Redesigning a nanobody against bleomycin resistance protein

The target is bleomycin resistance protein, which protects bacteria by sequestering the antibiotic bleomycin. The site considered here consists of a helix and the loops and strands beside it.

The target sequence is: MSTHRNLTDQTIPILPSRSIAQTLAFYRRLGFEGDAHPHDAGYAIVRRGDVELHFFAHPDLDPAACYAGCYLRVGDVDGIYAAMQVAALPQRGIPRIDPVRDKPWGMREFAIVDESGNLLRIGQVTADD

The starting nanobody sequence is: AVQLQASGGGFVQPGGSLRLSCAASGFTGSIELMGWFRQAPGKEREFVSAIFWKRDKPYYADSVKGRFTISRDNSKNTVYLQMNSLRAEDTATYYCAATEVDDDDDDDDYWKTYWGQGTQVTVSS

Here is the predicted structure of the unmutated complex.
């Protein structure tokens, strides 16, 4: 995840999707913008601020068996958590949102599980106090 | 039963002000987060502002920073949104939402988000 160093080199997660159209709709509800690749309807690209995620079609994926995911390091985890309540995600199951909490490893973070079972952990380094 | 009662909407000219309030009742747990979302006709619902209850820490969408102020009255379980310098693009139905957590549940994190009925804000010449 970038700080604002020069962004010539990046790492971008590529995650499976049971349905590209449904995944695009899901991530748009979370404040991402994006579309399917213009030459490959089975591939999608979404962005939210400096975060970029890609998806490839995997229609046979069992969401309960999915172990794909990524960590999103962000500058304002509480603001993002508050904004994502707009999607009204359930507390349990797939999809879901987990509550934002301080963690013993120096992060304040929450998690999203998308409709395909991908785990997005979204966190911010806590200040020394 | 949990209820969220939103009020304070209305018609106002550009540059005017309104104050929304939302009173929460029926919680058995604690309020974690309480805030405001809005939806204009033909658009998706969007985040406006929220406050983390215990820390009394507010957050704002970029589009409203400097114009809107969220606050809480802990004794009344009520959140307020002071909306100043209103613009036509602020016209929307404004919804209050609150997240409840059960601080007494040691074995399982419990939380649930509740939504109130909206209150209309119309900014027009």
């Amino acid at each position: 995840m970038s700080t604002h160093r020069n962004l010539t080199d990046q790492t971008i997660p590529i995650l499976p999707s049971r349905s590209i159209a449904q995944t695009l709709a899901f991530y748009r509800r979370l404040g991402f913008e994006g579309d399917a690749h213009p030459h490959d309807a089975g591939y999608a690209i979404v962005r939210r601020g400096d975060v970029e995620l890609h998806f490839f079609a995997h229609p046979d994926l069992d969401p309960a068996a999915c172990y794909a995911g990524c960590y999103l390091r962000v500058g304002d985890v509480d603001g993002i958590y508050a904004a994502m309540q707009v999607a009204a995600l359930p507390q349990r199951g797939i999809p879901r949102i987990d509550p934002v909490r301080d963690k013993p490893w120096g992060m304040r973070e929450f998690a999203i599980v998308d409709e395909s079972g991908n785990l997005l952990r979204i966190g911010q380094v806590t200040a020394d106090d | 039963a949990v209820q969220l009662q939103a009020s304070g909407g209305g018609f106002v000219q550009p540059g005017g002000s309104l104050r929304l309030s939302c009173a929460a009742s029926g919680f058995t747990g604690s309020i974690e987060l309480m805030g405001w979302f809005r939806q204009a006709p033909g658009k998706e619902r969007e985040f406006v502002s929220a406050i983390f209850w215990k820390r009394d820490k507010p957050y704002y969408a970029d589009s409203v920073k400097g114009r809107f102020t969220i606050s809480r009255d802990n004794s009344k379980n009520t959140v307020y949104l002071q909306m100043n310098s209103l613009r036509a693009e602020d016209t929307a139905t404004y919804y209050c939402a609150a997240t409840e957590v059960d601080d007494d549940d040691d074995d399982d994190d419990y939380w649930k988000t509740y939504w109130g009925q909206g209150t209309q804000v119309t900014v027009s010449s």

Nothing here has been measured: all structures and outcomes are computational predictions. Numbering is sequential along each chain rather than by an antibody scheme, and residues belong to the binder unless assigned to the target.

Initially, L33 in CDR1 and framework residues F37, R45, F47 and W115 cover the target helix. CDR2 surrounds target D78, while CDR3 reaches target Q91, R92 and P99. Each variant is made from, and compared with, the best design so far, called the parent.

Together, F52Y, W111D and K112E appear beneficial to predicted binding. Y52 gains a hydrogen bond to the backbone of target D78 but loses packing on target Y81 and V100. D111 trades the indole's broad contact for a hydrogen bond to target Y81 and a salt bridge to target R101, previously paired with E32. E112 has no lasting partner. The new polar bonds may explain the gain, though no edit is isolated. All three are carried forward.

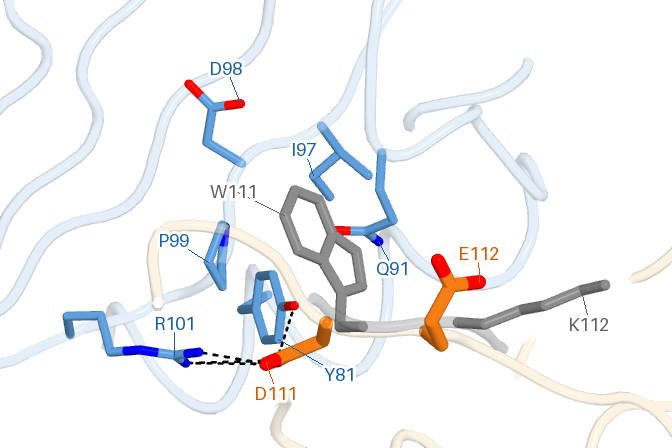
W111D and K112E near target Y81, Q91, P99 and R101, with old side chains gray, new ones orange and target residues blue. Here and below, any dashes link polar atoms that lie close in one sampled model; the description keeps to bonds found in a majority of the models.

Think of Y52H with Y110F as a large downgrade to predicted binding. H52 loses the hydrogen bond to target D78 and only grazes that residue. F110 still lies against target Q91 and R92 but no longer hydrogen-bonds to the arginine. Either loss could contribute.

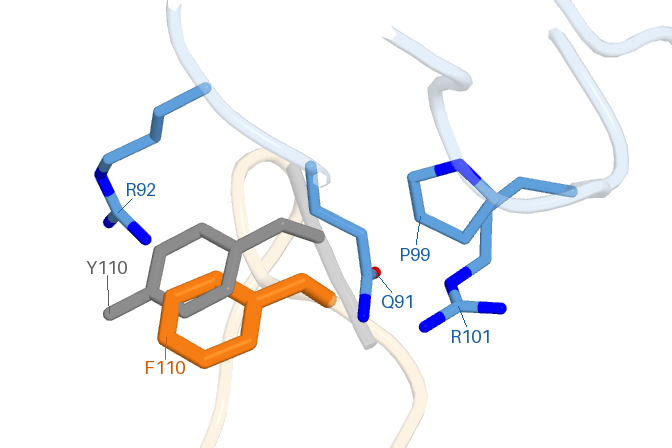
Y110F beside target Q91 and R92.

Computed for L33Y, A50Y and Y59D: much weaker binding. No reliable pose emerges, so the new contacts are unknown. Two bulky tyrosines may crowd the helix around target A82, while D59 would replace a packed ring with a negative charge near target D76 and D78.

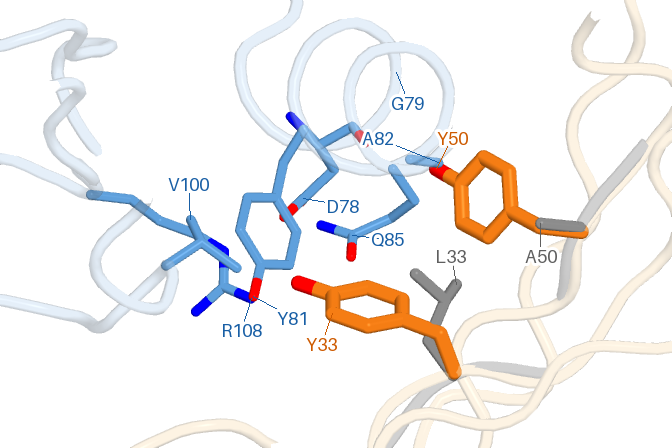
L33Y and A50Y laid onto the parent's pose, near target Y81, A82 and Q85.

Swapping in R55K and D111N is expected to leave a weaker binder. K55 loses the salt bridge to target D78 yet stays near the like charge of target R108. Neutral N111 reduces the salt bridge with target R101 to a hydrogen bond and releases target Y81. Arginine's forked guanidinium may engage an aspartate here in a way lysine cannot.

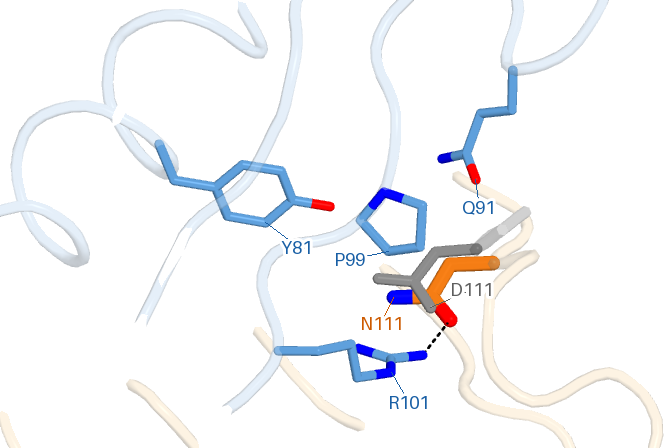
D111N among target Y81, Q91, P99 and R101.

In the Y59F, D109N and D111K variant, the modelled interaction is greatly weakened. F59 preserves the tyrosine's packing, and position 109 has little contact to lose. K111 gives up its predecessor's bonds and merely brushes target Q91, plausibly because target R101 repels it.

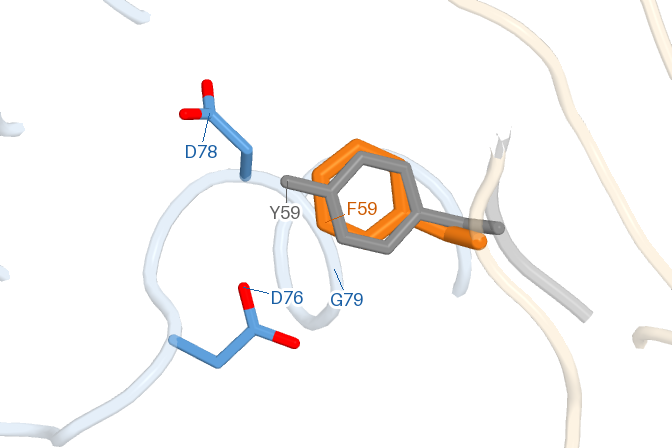
Y59F against target D76, D78 and G79.

The E32L and D106T variant is predicted to be a stronger binder than its parent. Position 32 exchanges a salt bridge with target R108 for light contact with target Y81 and V100, and Y59 gains a hydrogen bond to target D76. Neither residue at 106 makes a steady contact. Leucine may suit the nonpolar patch, but the contacts do not fully explain the gain. Both edits are kept.

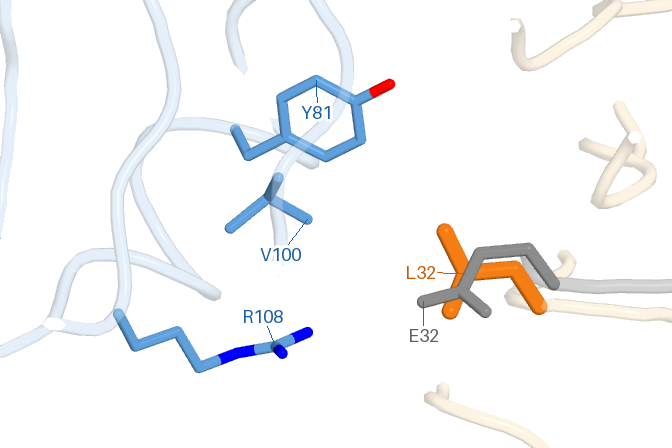
E32L near target Y81, V100 and R108.

Y59N, V101L and Y110L appear highly detrimental to computed binding. N59 holds target G79 but no longer reaches target D76 or D78, and L110 lets go of target Q91 and R92. The salt bridges from R55 and D111 also disappear. New packing, including L101 on target P99, seems insufficient to replace two aromatic rings.

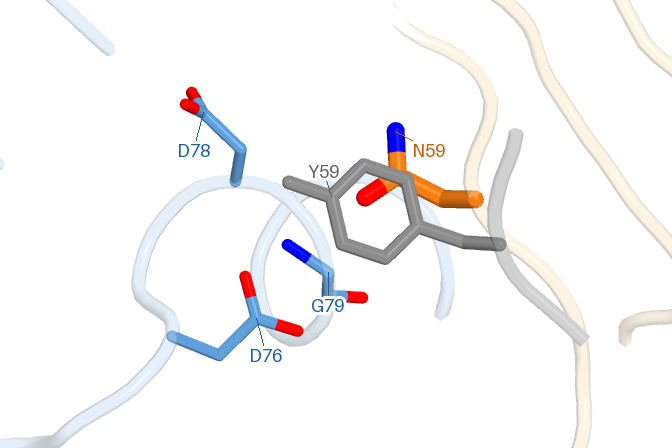
Y59N beside target D76, D78 and G79.

Think of L32N with Y110W as a steep downgrade to modelled binding. Polar N32 leaves target Y81 and V100 and only skims target R101. W110 retains the packing on target Q91 and R92 without the hydrogen bond. These modest changes do not readily explain so large a drop.

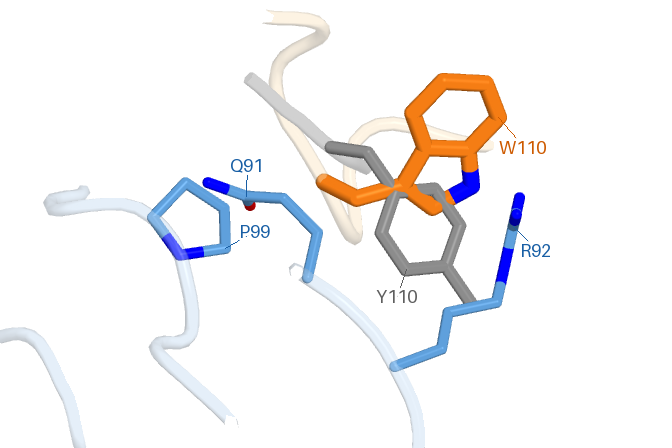
Y110W near target Q91, R92 and P99.

Computed for R55Y and V101E: far weaker binding. Neither new side chain holds on to the target. Because V101 had only a glancing contact, the lost salt bridge between R55 and target D78 is the likelier cause.

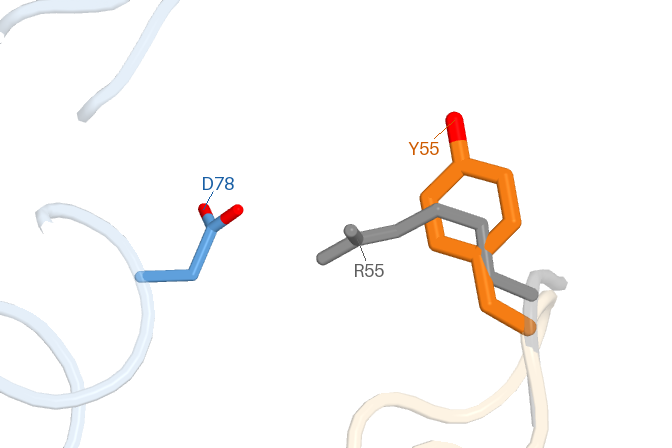
R55Y beside target D78.

Introducing Y52D and Y59F is expected to weaken binding. D52 replaces packing and a hydrogen bond at target D78 with a probably repulsive pairing of carboxylates. F59 packs as before but lacks the hydroxyl to bond with target D76.

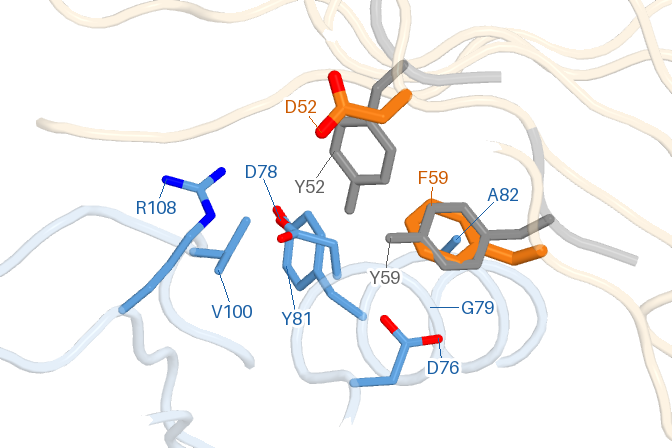
Y59F and Y52D around target D76, D78, G79 and Y81.

In the R55I and T113I variant, the predicted interaction is sharply weakened. The pose is too uncertain to read. Isoleucine, however, can reproduce neither the salt bridge from R55 to target D78 nor the side-chain hydrogen bond from T113 to target Q85.

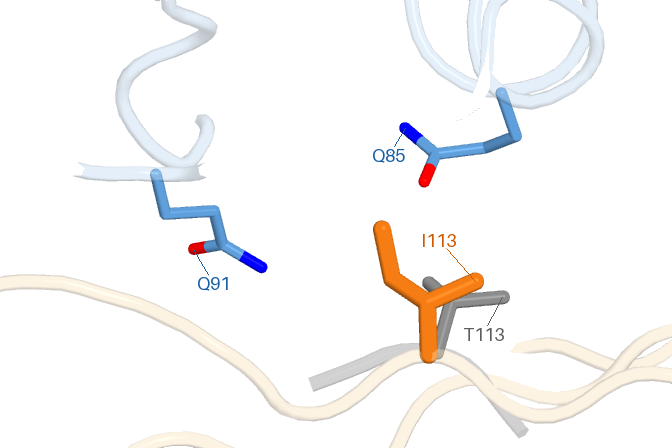
T113I with target Q85 and Q91.

The Y52G and T113S variant is modelled as a much weaker binder than its parent. Glycine removes the ring and hydroxyl that engage target D78 and may also loosen CDR2. S113 keeps a hydroxyl, yet its hydrogen bond to target Q85 lapses, as does the packing of F37 on that residue.

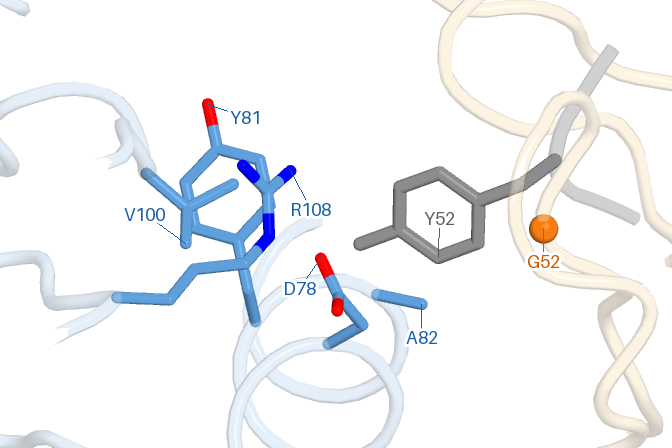
Y52G near target D78, Y81 and V100.

D109Q, Y110V and D111Q appear detrimental to predicted binding. The glutamines remove two salt bridges to target R101, although Q111 keeps the hydrogen bonds to target Y81 and Q91. The small V110 loses target R92. New backbone bonds from T106 and D107 to target R101 apparently do not compensate.

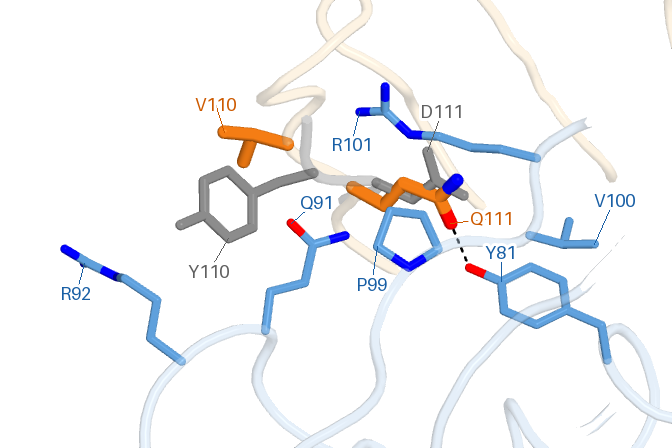
D111Q and Y110V among target Y81, Q91, R92 and R101.

Think of Y110H, D111P and T113H as a downgrade to computed binding. H110 and H113 preserve hydrogen bonds to target R92 and Q85, respectively. P111 keeps the backbone bond to target Q91 but loses target Y81 and R101. Proline's rigidity may also constrain the loop, and the contacts single out no cause.

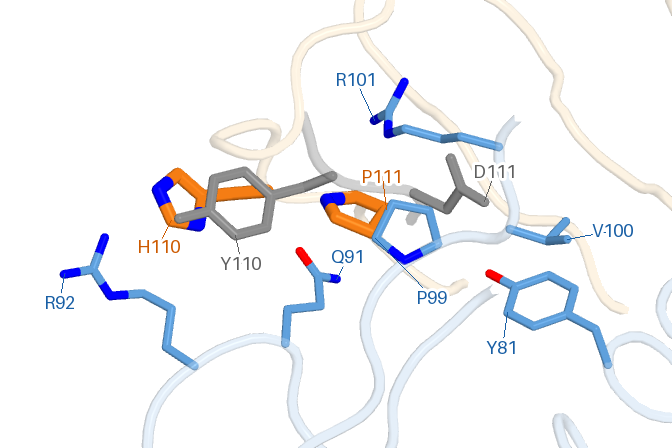
D111P and Y110H near target Q91, R92, P99 and R101.

Computed for T99I, Y110F and D111G: tighter binding. I99 packs against target Q85, which threonine hardly reached, and F110 rests on target R92. G111 retains only the backbone bond to target Q91, so a salt bridge from this position is dispensable here. L32 and Y52 settle onto target Y81, and Y52 onto target V100, while Y59 and T113 lose hydrogen bonds. Glycine's flexibility and isoleucine's bulk may together permit a closer fit. All three edits enter the parent.

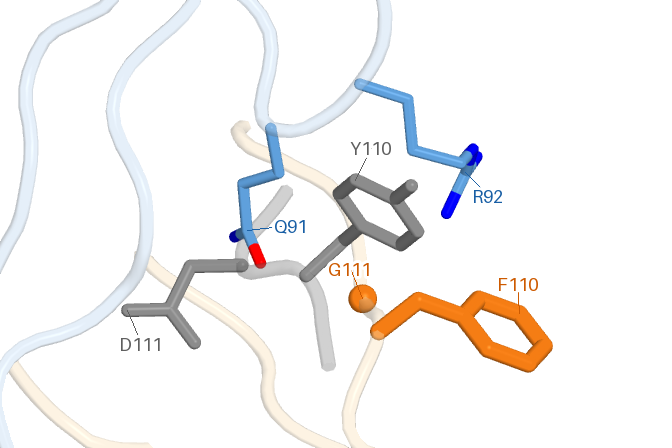
D111G and Y110F beside target Q91 and R92, with the old binder laid onto the new pose.

Swapping in L32M, A50F and R55Y is expected to leave a far weaker binder. M32 extends the packing from target Y81 to target P99 and V100, and F50 reaches target Q85. Y55, however, forfeits the parent's salt bridges to target D78 and D102, and D109 loses its bridge to target R101. Added nonpolar contact seems a poor exchange for these charge pairs.

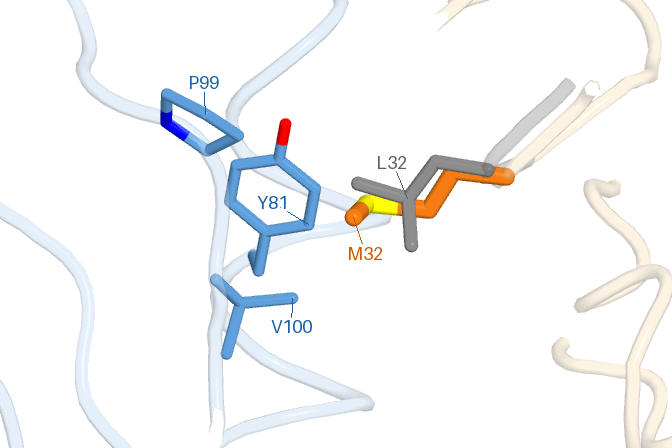
L32M against target Y81, P99 and V100.

In the Y52F, E100L and E112N variant, the modelled interaction is weakened. F52 packs like tyrosine but cannot bond to the backbone of target D78. L100 loses a backbone bond to target Q91, and N112 loses the salt bridge that E112 now makes with target R92. Each edit removes a polar link, so the cost may be shared.

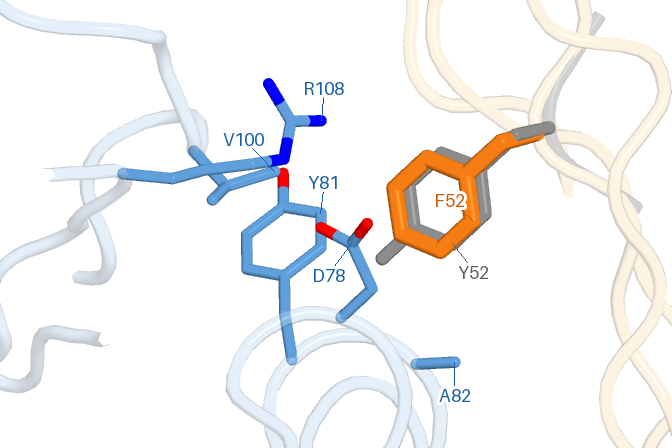
Y52F near target D78, Y81 and V100.

The best design carries E32L, F52Y, T99I, D106T, Y110F, W111G and K112E relative to the start. It is predicted to bind far better than the starting nanobody, with a confidently modelled interface.

Its sequence is: AVQLQASGGGFVQPGGSLRLSCAASGFTGSILLMGWFRQAPGKEREFVSAIYWKRDKPYYADSVKGRFTISRDNSKNTVYLQMNSLRAEDTATYYCAAIEVDDDDTDDDFGETYWGQGTQVTVSS

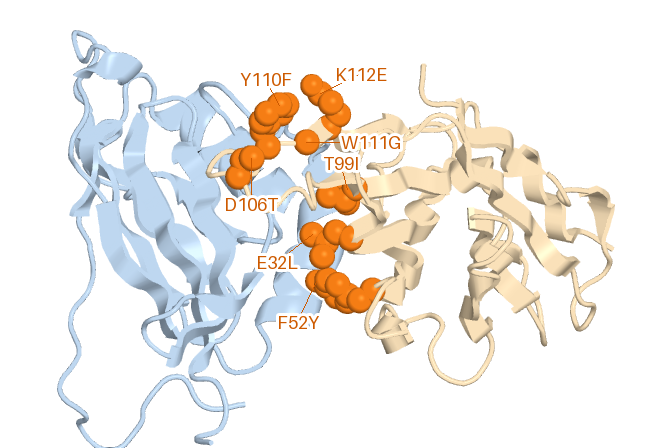
The final complex, with the target pale blue, the binder pale orange and side chains that differ from the start as orange spheres.

For this target, the predictions favor a largely nonpolar cover over the helix: L32, L33, F37, F47 and I99 against target Y81 through V86. Around target D78, they favor tyrosine at 52 for packing and hydrogen bonding, arginine at 55 for salt bridges, and tyrosine at 59 for packing. Every variant that replaces one of these three fares worse, though always alongside other edits.

In CDR3, they favor phenylalanine or tyrosine at 110 against target R92, backbone bonds to target Q91, glycine or aspartate at 111, and acids at 109 and 112 to meet target R101 and R92. They disfavor an acid at 52 or 59, lysine at 111 and bulky rings at 50. Because the edits come in groups, each preference remains an inference from combinations.